The binder covers a patch of a bacterial DUF1971 domain-containing protein where proline-rich loops and a helix meet neighboring strands. Much of this surface is hydrophobic, with several lysines and arginines alongside.

Target sequence: MKVLPEDVRPYKRTPVFTEEMVPPGLLRQHTTKEGAWAKIVVLEGRLLYRILAPEVNEILLTPDQCGVVEPQVPHEVSPDGAVRFFVEFHRVPGE

Starting nanobody (VHH): QVQLVESGGGVVQPGRSLRLSCAASGFSASFFLMGWYRQAPGKQRELVASIFSRTDATNYADSVKGRFTISRDNSKNTMYLQMNSLKPEDTAVYYCAREDFEDGDSFEFATYWGQGTQVTVSS

Co-folded model of the target and the binder:
């Protein structure tokens, strides 16, 4: 899992989701837009983060371990029990 | 044309109740979150309560748990916030918000805001 580039800045943030509030589009394979990075922040509980390409990689997200989504990389998430999390989108300013 | 219209704000004494309403019109998304946010002067806007269209699951800020109840009347496209045991620290502008989630290969969502309604709790 990559780290966020130093030149990206937050520009959009989802509401906080609980395990019962996750839109179906996050639970199945999806991407971000071109140029859009995402930071998955777990506030409470555990969230399984699956990077689906080039090979499947699974990372358990917790309050101590955020997720980083690279632009256009297919991925999905699934709650591992009770959870509270949000997604914060980042891009190079002006682009 | 989409629209969110809040009502029910006012000035009340501590310990009293208010009920906020948010009427939604023109929306078509099947999966959406609706919620109440509030902003006191000099503070950041914060989530108060939310409800998910698919499950009717609710989420509350810790500061309002047990005092506030969010609900929906789907037949009227209206969301409510019942605010009981109001405290001076609940004084804020309350905003209705809706997040519509698109169903596609790329995760997309749109956020819509109402105009805000003032709630003032003071003796």
């Amino acid at each position: 899992m990559k780290v966020l580039p130093e030149d990206v800045r937050p520009y959009k943030r989802t509401p906080v989701f609980t395990e019962e509030m996750v839109p179906p589009g996050l639970l199945r394979q999806h991407t971000t837009k071109e140029g859009a990075w995402a930071k998955i922040v777990v506030l409470e509980g555990r969230l399984l983060y699956r990077i689906l390409a080039p090979e499947v990689n699974e990372i358990l997200l917790t309050p101590d371990q955020c997720g980083v989504v690279e632009p256009q990389v297919p991925h999905e998430v699934s709650p591992d029990g009770a959870v509270r999390f949000f997604v914060e989108f980042h891009r190079v300013p002006g682009e | 044309q989409v629209q969110l219209v809040e009502s029910g704000g006012g000035v009340v004494q501590p310990g009293r109740s208010l009920r906020l309403s948010c009427a939604a019109s023109g929306f078509s998304a099947s999966f959406f979150l609706m919620g109440w946010y509030r902003q006191a002067p000099g503070k950041q806007r914060e989530l108060v309560a939310s409800i998910f269209s698919r499950t009717d699951a609710t989420n509350y800020a810790d500061s309002v748990k047990g005092r506030f109840t969010i609900s929906r009347d789907n037949s009227k496209n209206t969301m409510y916030l019942q605010m009981n045991s109001l405290k001076p620290e609940d004084t804020a502008v309350y905003y209705c918000a809706r997040e519509d989630f698109e169903d596609g290969d790329s995760f997309e969502f749109a956020t819509y805001w109402g105009q805000g309604t003032q709630v003032t709790v003071s003796s």

All structures and outcomes here come from model predictions rather than experiments. Numbering is sequential along each chain, not by an antibody scheme.

The nanobody's first two binding loops, CDR1 and CDR2, touch the target between P15 and P24. The third, CDR3, shares that area and also reaches target K12, R28, T31, K33 and F89. Each round makes substitutions in the parent sequence, the best binder so far, and is compared with it. Only predicted gains are carried forward.

## Round 1: positions 103 and 105

Changing D to R at position 103 and D to T at position 105 is expected to hurt. Binder D103 forms a salt bridge with target R28, whereas arginine finds no steady partner. Position 105 keeps its backbone hydrogen bond to target T31, so the lost charge pair is the likelier cause.

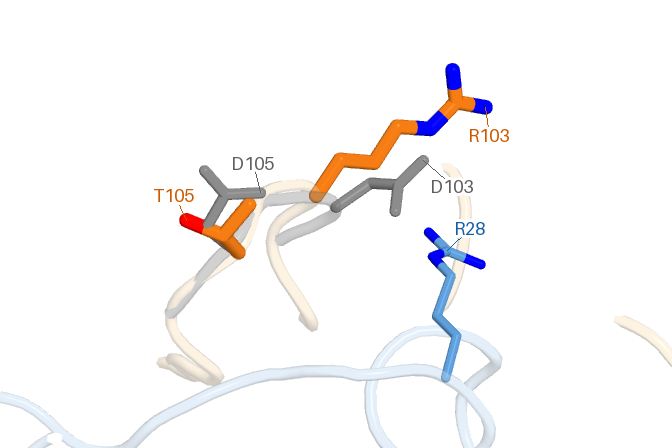
Substitutions to R103 and T105 near target R28, with old side chains gray, new ones orange and target residues blue. Throughout, dashed lines are the polar contacts of just the one model drawn; the description keeps to bonds found in a majority of the models.

## Round 2: positions 106 and 107

S to D at position 106 and F to M at position 107 bring a large predicted loss. The binder can no longer be placed reliably. In the parent sequence, S106 only grazes the target, while F107 nestles among target T14, P23, L26, H30 and F89. Flexible methionine probably replaces that ring poorly.

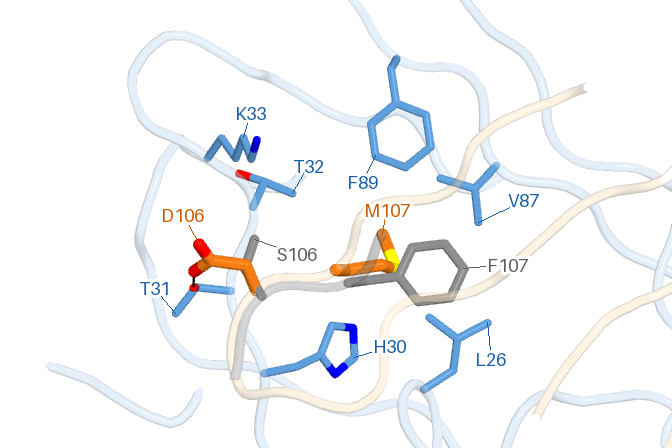
Substitutions to D106 and M107, with target L26, H30 and F89.

## Round 3: positions 54 and 109

R to F at position 54, with F to Y at position 109, gives a predicted loss. Either residue at 54 rests against target P24. Binder Y109 gains hydrogen bonds to the target backbone but gives up packing against R13 and F89, and binder L33 and F107 also lose some packing. The polar bonds may not repay the hydrophobic contact lost.

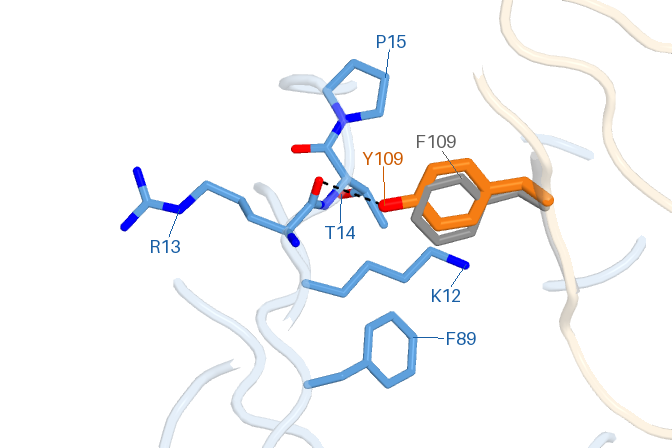
Substitution to Y109, with target R13, T14 and F89.

## Round 4: positions 107 and 109

F to I at position 107 and F to S at position 109 are expected to hurt badly. No dependable bound arrangement emerges. Both original rings touch target T14 and F89, so smaller side chains plausibly leave that hydrophobic patch poorly covered.

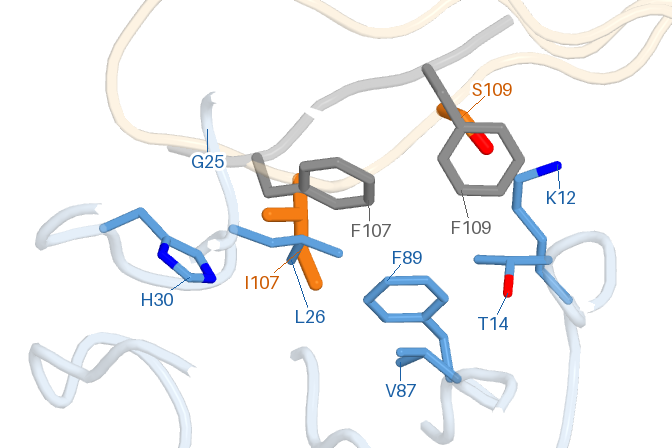
Substitutions to I107 and S109, with target T14, L26 and F89.

## Round 5: positions 103 and 107

With D to E at position 103 and F to Y at position 107, the predicted loss is large. Both substitutions are conservative, yet the binder's placement becomes uncertain. The largely nonpolar site around binder F107 may reject a hydroxyl, although the longer acid could also fit target R28 less well.

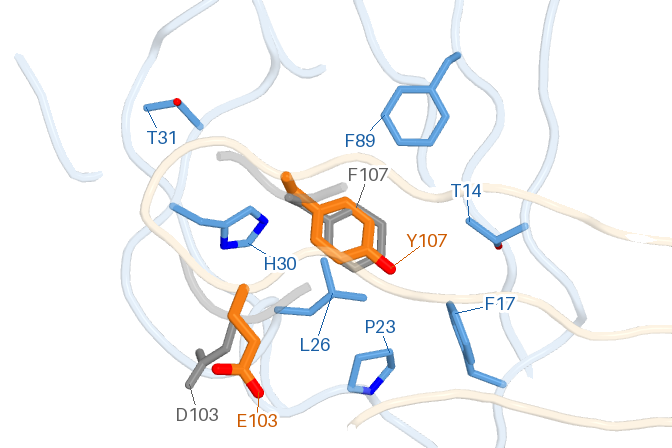
Substitutions to E103 and Y107, with target L26, H30 and F89.

## Round 6: positions 33 and 99

L to I at position 33 and E to Y at position 99 are expected to help greatly. Both enter the parent sequence. Their partners stay the same: target P15, F17 and M21 for position 33, and P15 for position 99. Aromatic rings stack well on proline, which may favor tyrosine, but isoleucine's shape could contribute too.

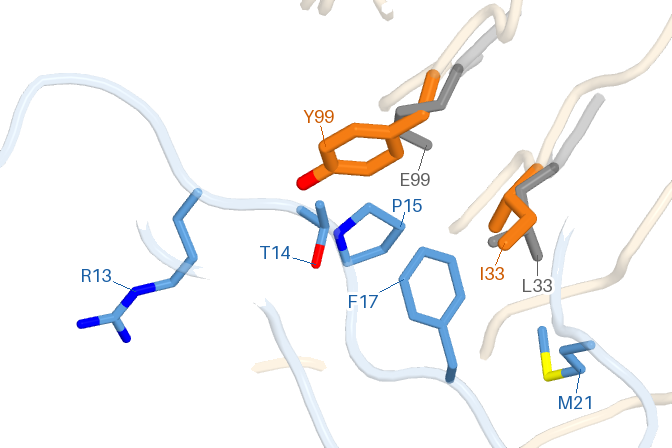
Substitutions to I33 and Y99, with target P15, F17 and M21.

## Round 7: positions 31 and 52

F to Y at both positions 31 and 52 leaves the prediction about level, so the parent sequence stands. The rings still meet target P24 from position 31, and M21 and V22 from position 52. These sites seem to have room for hydroxyls.

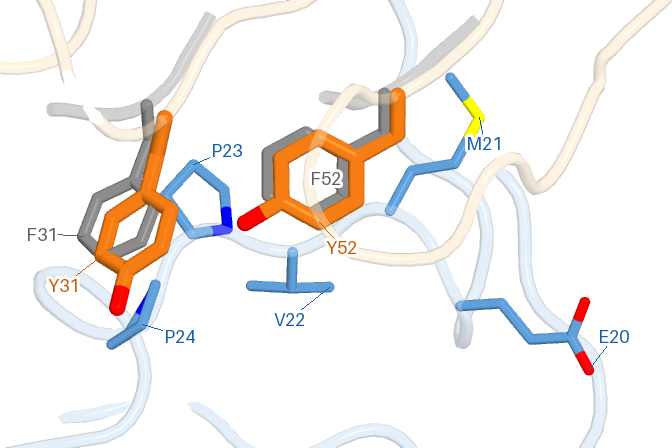
Substitutions to Y31 and Y52, with target M21, V22 and P24.

## Round 8: positions 52 and 108

F to L at position 52 and E to R at position 108 make little predicted difference, and neither is kept. Binder L52 holds target M21 but loses V22, and other CDR2 contacts fall away. Binder R108 replaces a salt bridge to target K33 with a like-charge approach. These contacts do not explain the neutral outcome.

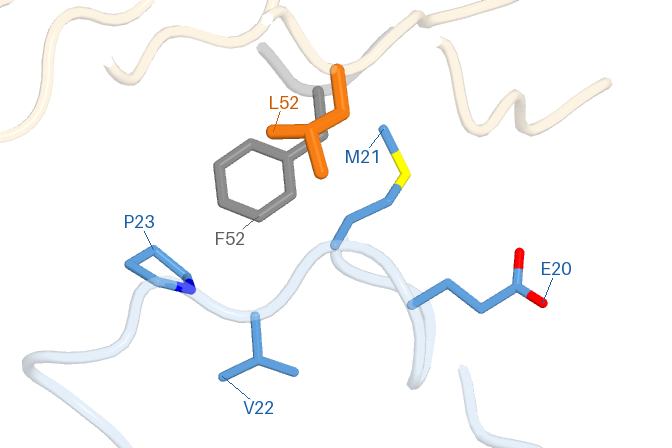
Substitution to L52, with target M21 and V22.

## Round 9: positions 105 and 109

D to K at position 105 and F to H at position 109 produce a large predicted loss. The more polar histidine loses packing against target R13 and F89. Binder positions 105 and 107 lose their backbone bonds to target T31, and the salt bridge to target R28 breaks. New contacts elsewhere suggest that CDR3 shifts into a poorer fit.

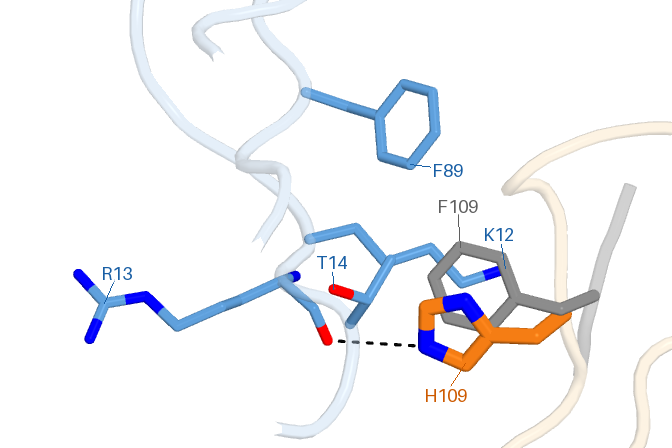
Substitution to H109, with target K12, R13 and F89.

## Round 10: positions 57, 59 and 105

A to I at position 57, N to S at position 59 and D to T at position 105 are expected to hurt substantially. Binder I57 still touches target E20, T105 still bonds to target T31, and S59 trades target T18 for R84. Binder R54 and T55 lose their contacts, so the bulkier isoleucine or the altered position 59 may displace CDR2.

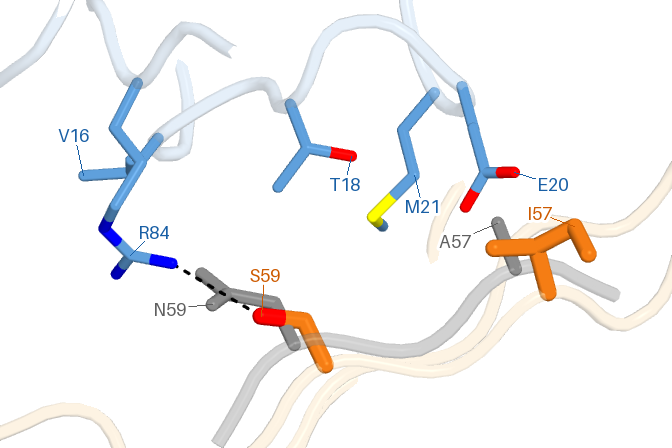
Substitutions to I57 and S59, with target T18, E20 and R84.

## Round 11: positions 99 and 106

Y to E at position 99 plus S to D at position 106 yields a predicted loss. Contacts scarcely change: position 99 meets target P15, and 106 skims target T31 through K33. This fits a preference for tyrosine at 99, without isolating it.

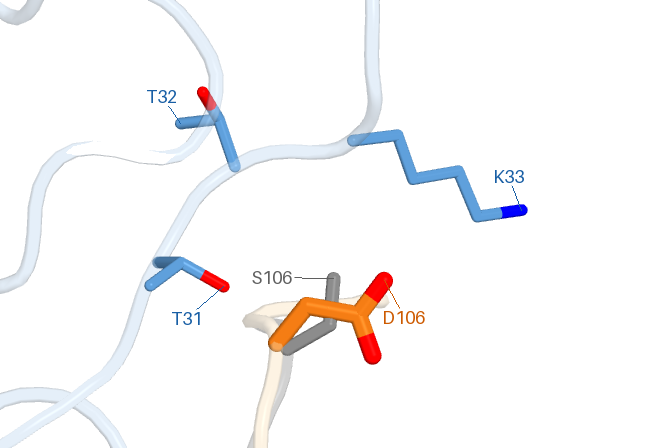
Substitution to D106, with target T31, T32 and K33.

## Round 12: positions 52, 55 and 106

F to Y at position 52, T to N at position 55 and S to Q at position 106 give a predicted gain. All three join the parent sequence. Binder Y52 retains target M21 and V22, and N55 preserves the hydrogen bond to the target E20 backbone. The longer Q106 now lies against target K33, a possible source of the gain, although binder F107 loses target P23.

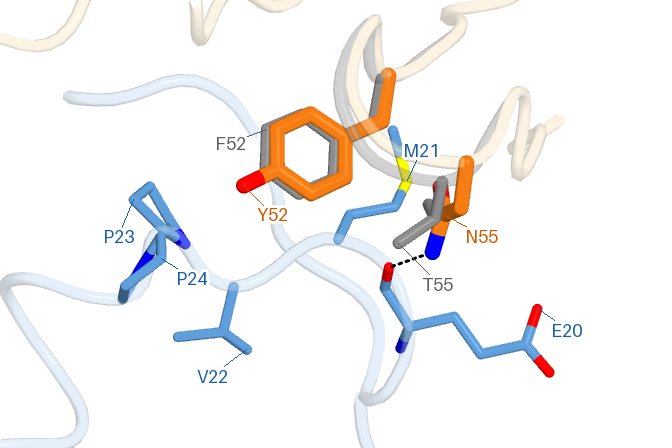
Substitutions to Y52 and N55, with target E20, M21 and V22.

## Round 13: positions 52 and 99

Y to F at position 52 and Y to K at position 99 are expected to hurt severely. The complex cannot be modelled with confidence. Earlier parent sequences tolerate F52, so suspicion falls on lysine, which replaces a ring beside target P15 with a positive charge.

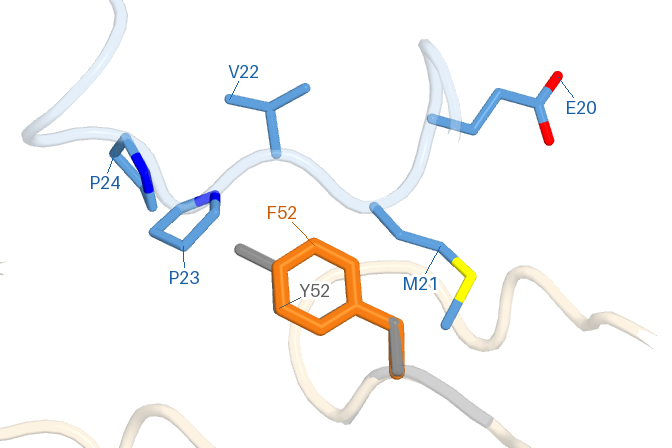
Substitution to F52, with target M21 and V22.

## Round 14: positions 99 and 106

For Y to D at position 99 and Q to D at position 106, the prediction is a loss. Binder D106 adds a hydrogen bond to target T31, but binder E108 loses a salt bridge to target K12. Aspartate at 99 still touches target P15, probably covering it less well than tyrosine.

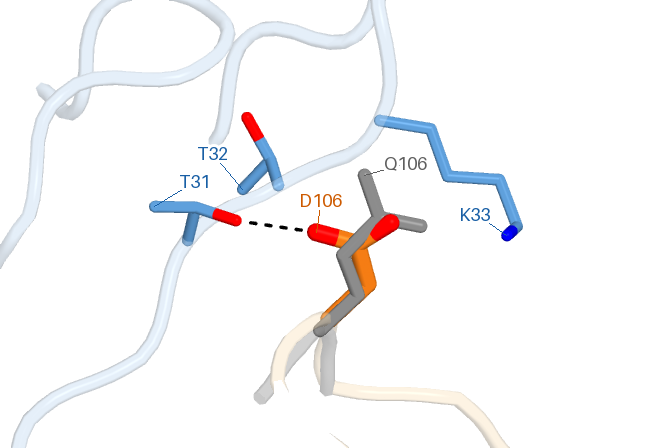
Substitution to D106, with target T31 and K33.

## Round 15: positions 108 and 110

E to D at position 108 and A to D at position 110 are expected to help, and both are carried forward. Binder D108 keeps salt bridges to target K12 and K33, while binder E102 gains one to K33. Binder D110 has no steady contact, though its charge may complement this basic region from a distance.

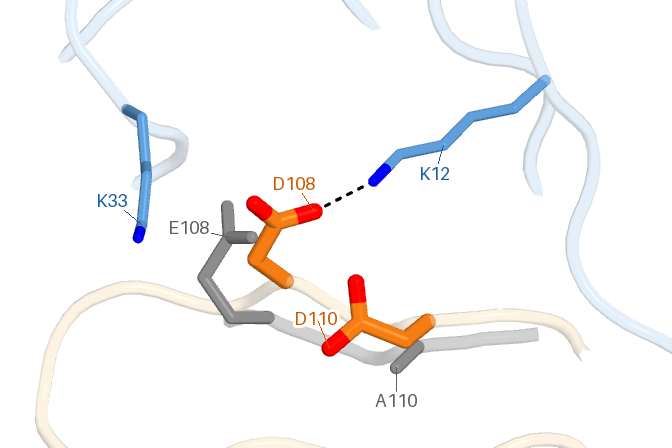
Substitutions to D108 and D110, with target K12 and K33.

## Round 16: positions 55 and 108

N to S at position 55 and D to L at position 108 lead to a predicted loss. The shorter serine loses the hydrogen bond to target E20, and nearby CDR2 packing thins. Leucine still touches target K33, but the salt bridges from binder positions 108 and 102 disappear. Either substitution could be responsible.

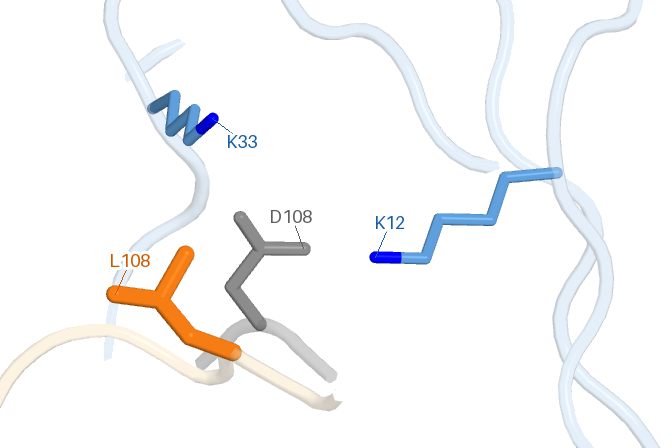
Substitution to L108, with target K12 and K33.

## What the predictions favor

The best design comes from round 15 and combines the substitutions of rounds 6, 12 and 15, a large predicted gain over the start.

Final sequence: QVQLVESGGGVVQPGRSLRLSCAASGFSASFFIMGWYRQAPGKQRELVASIYSRNDATNYADSVKGRFTISRDNSKNTMYLQMNSLKPEDTAVYYCARYDFEDGDQFDFDTYWGQGTQVTVSS

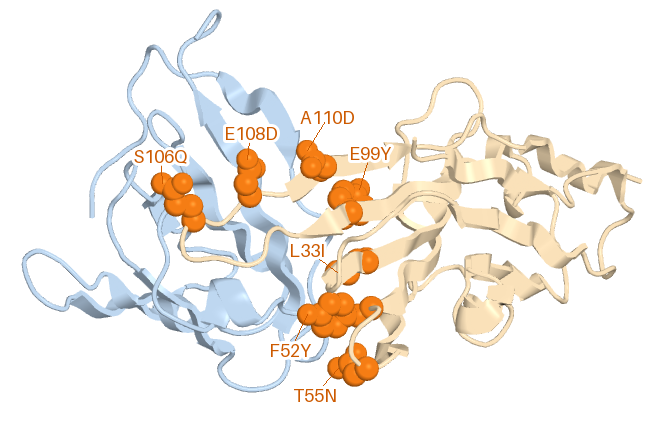
The final complex, with the target pale blue, the binder pale orange and side chains that differ from the start as orange spheres.

Because substitutions come in groups, preferences at single positions are inferences. The predictions favor phenylalanine at binder positions 107 and 109 against the patch around target F89, with CDR3 backbone bonds to target T31 intact. Binder I33 and Y99 together suit target P15. Acids are favored at binder 102, 103 and 108, facing target K33, R28 and K12, although one variant tolerates arginine at 108. A ring or leucine fits at 52, a hydrogen-bond donor with enough reach at 55, and glutamine at 106.

The predictions argue against smaller or more polar replacements for binder F107 and F109, charged residues at 99, charge reversal at 103 and, more tentatively, extra bulk at 57.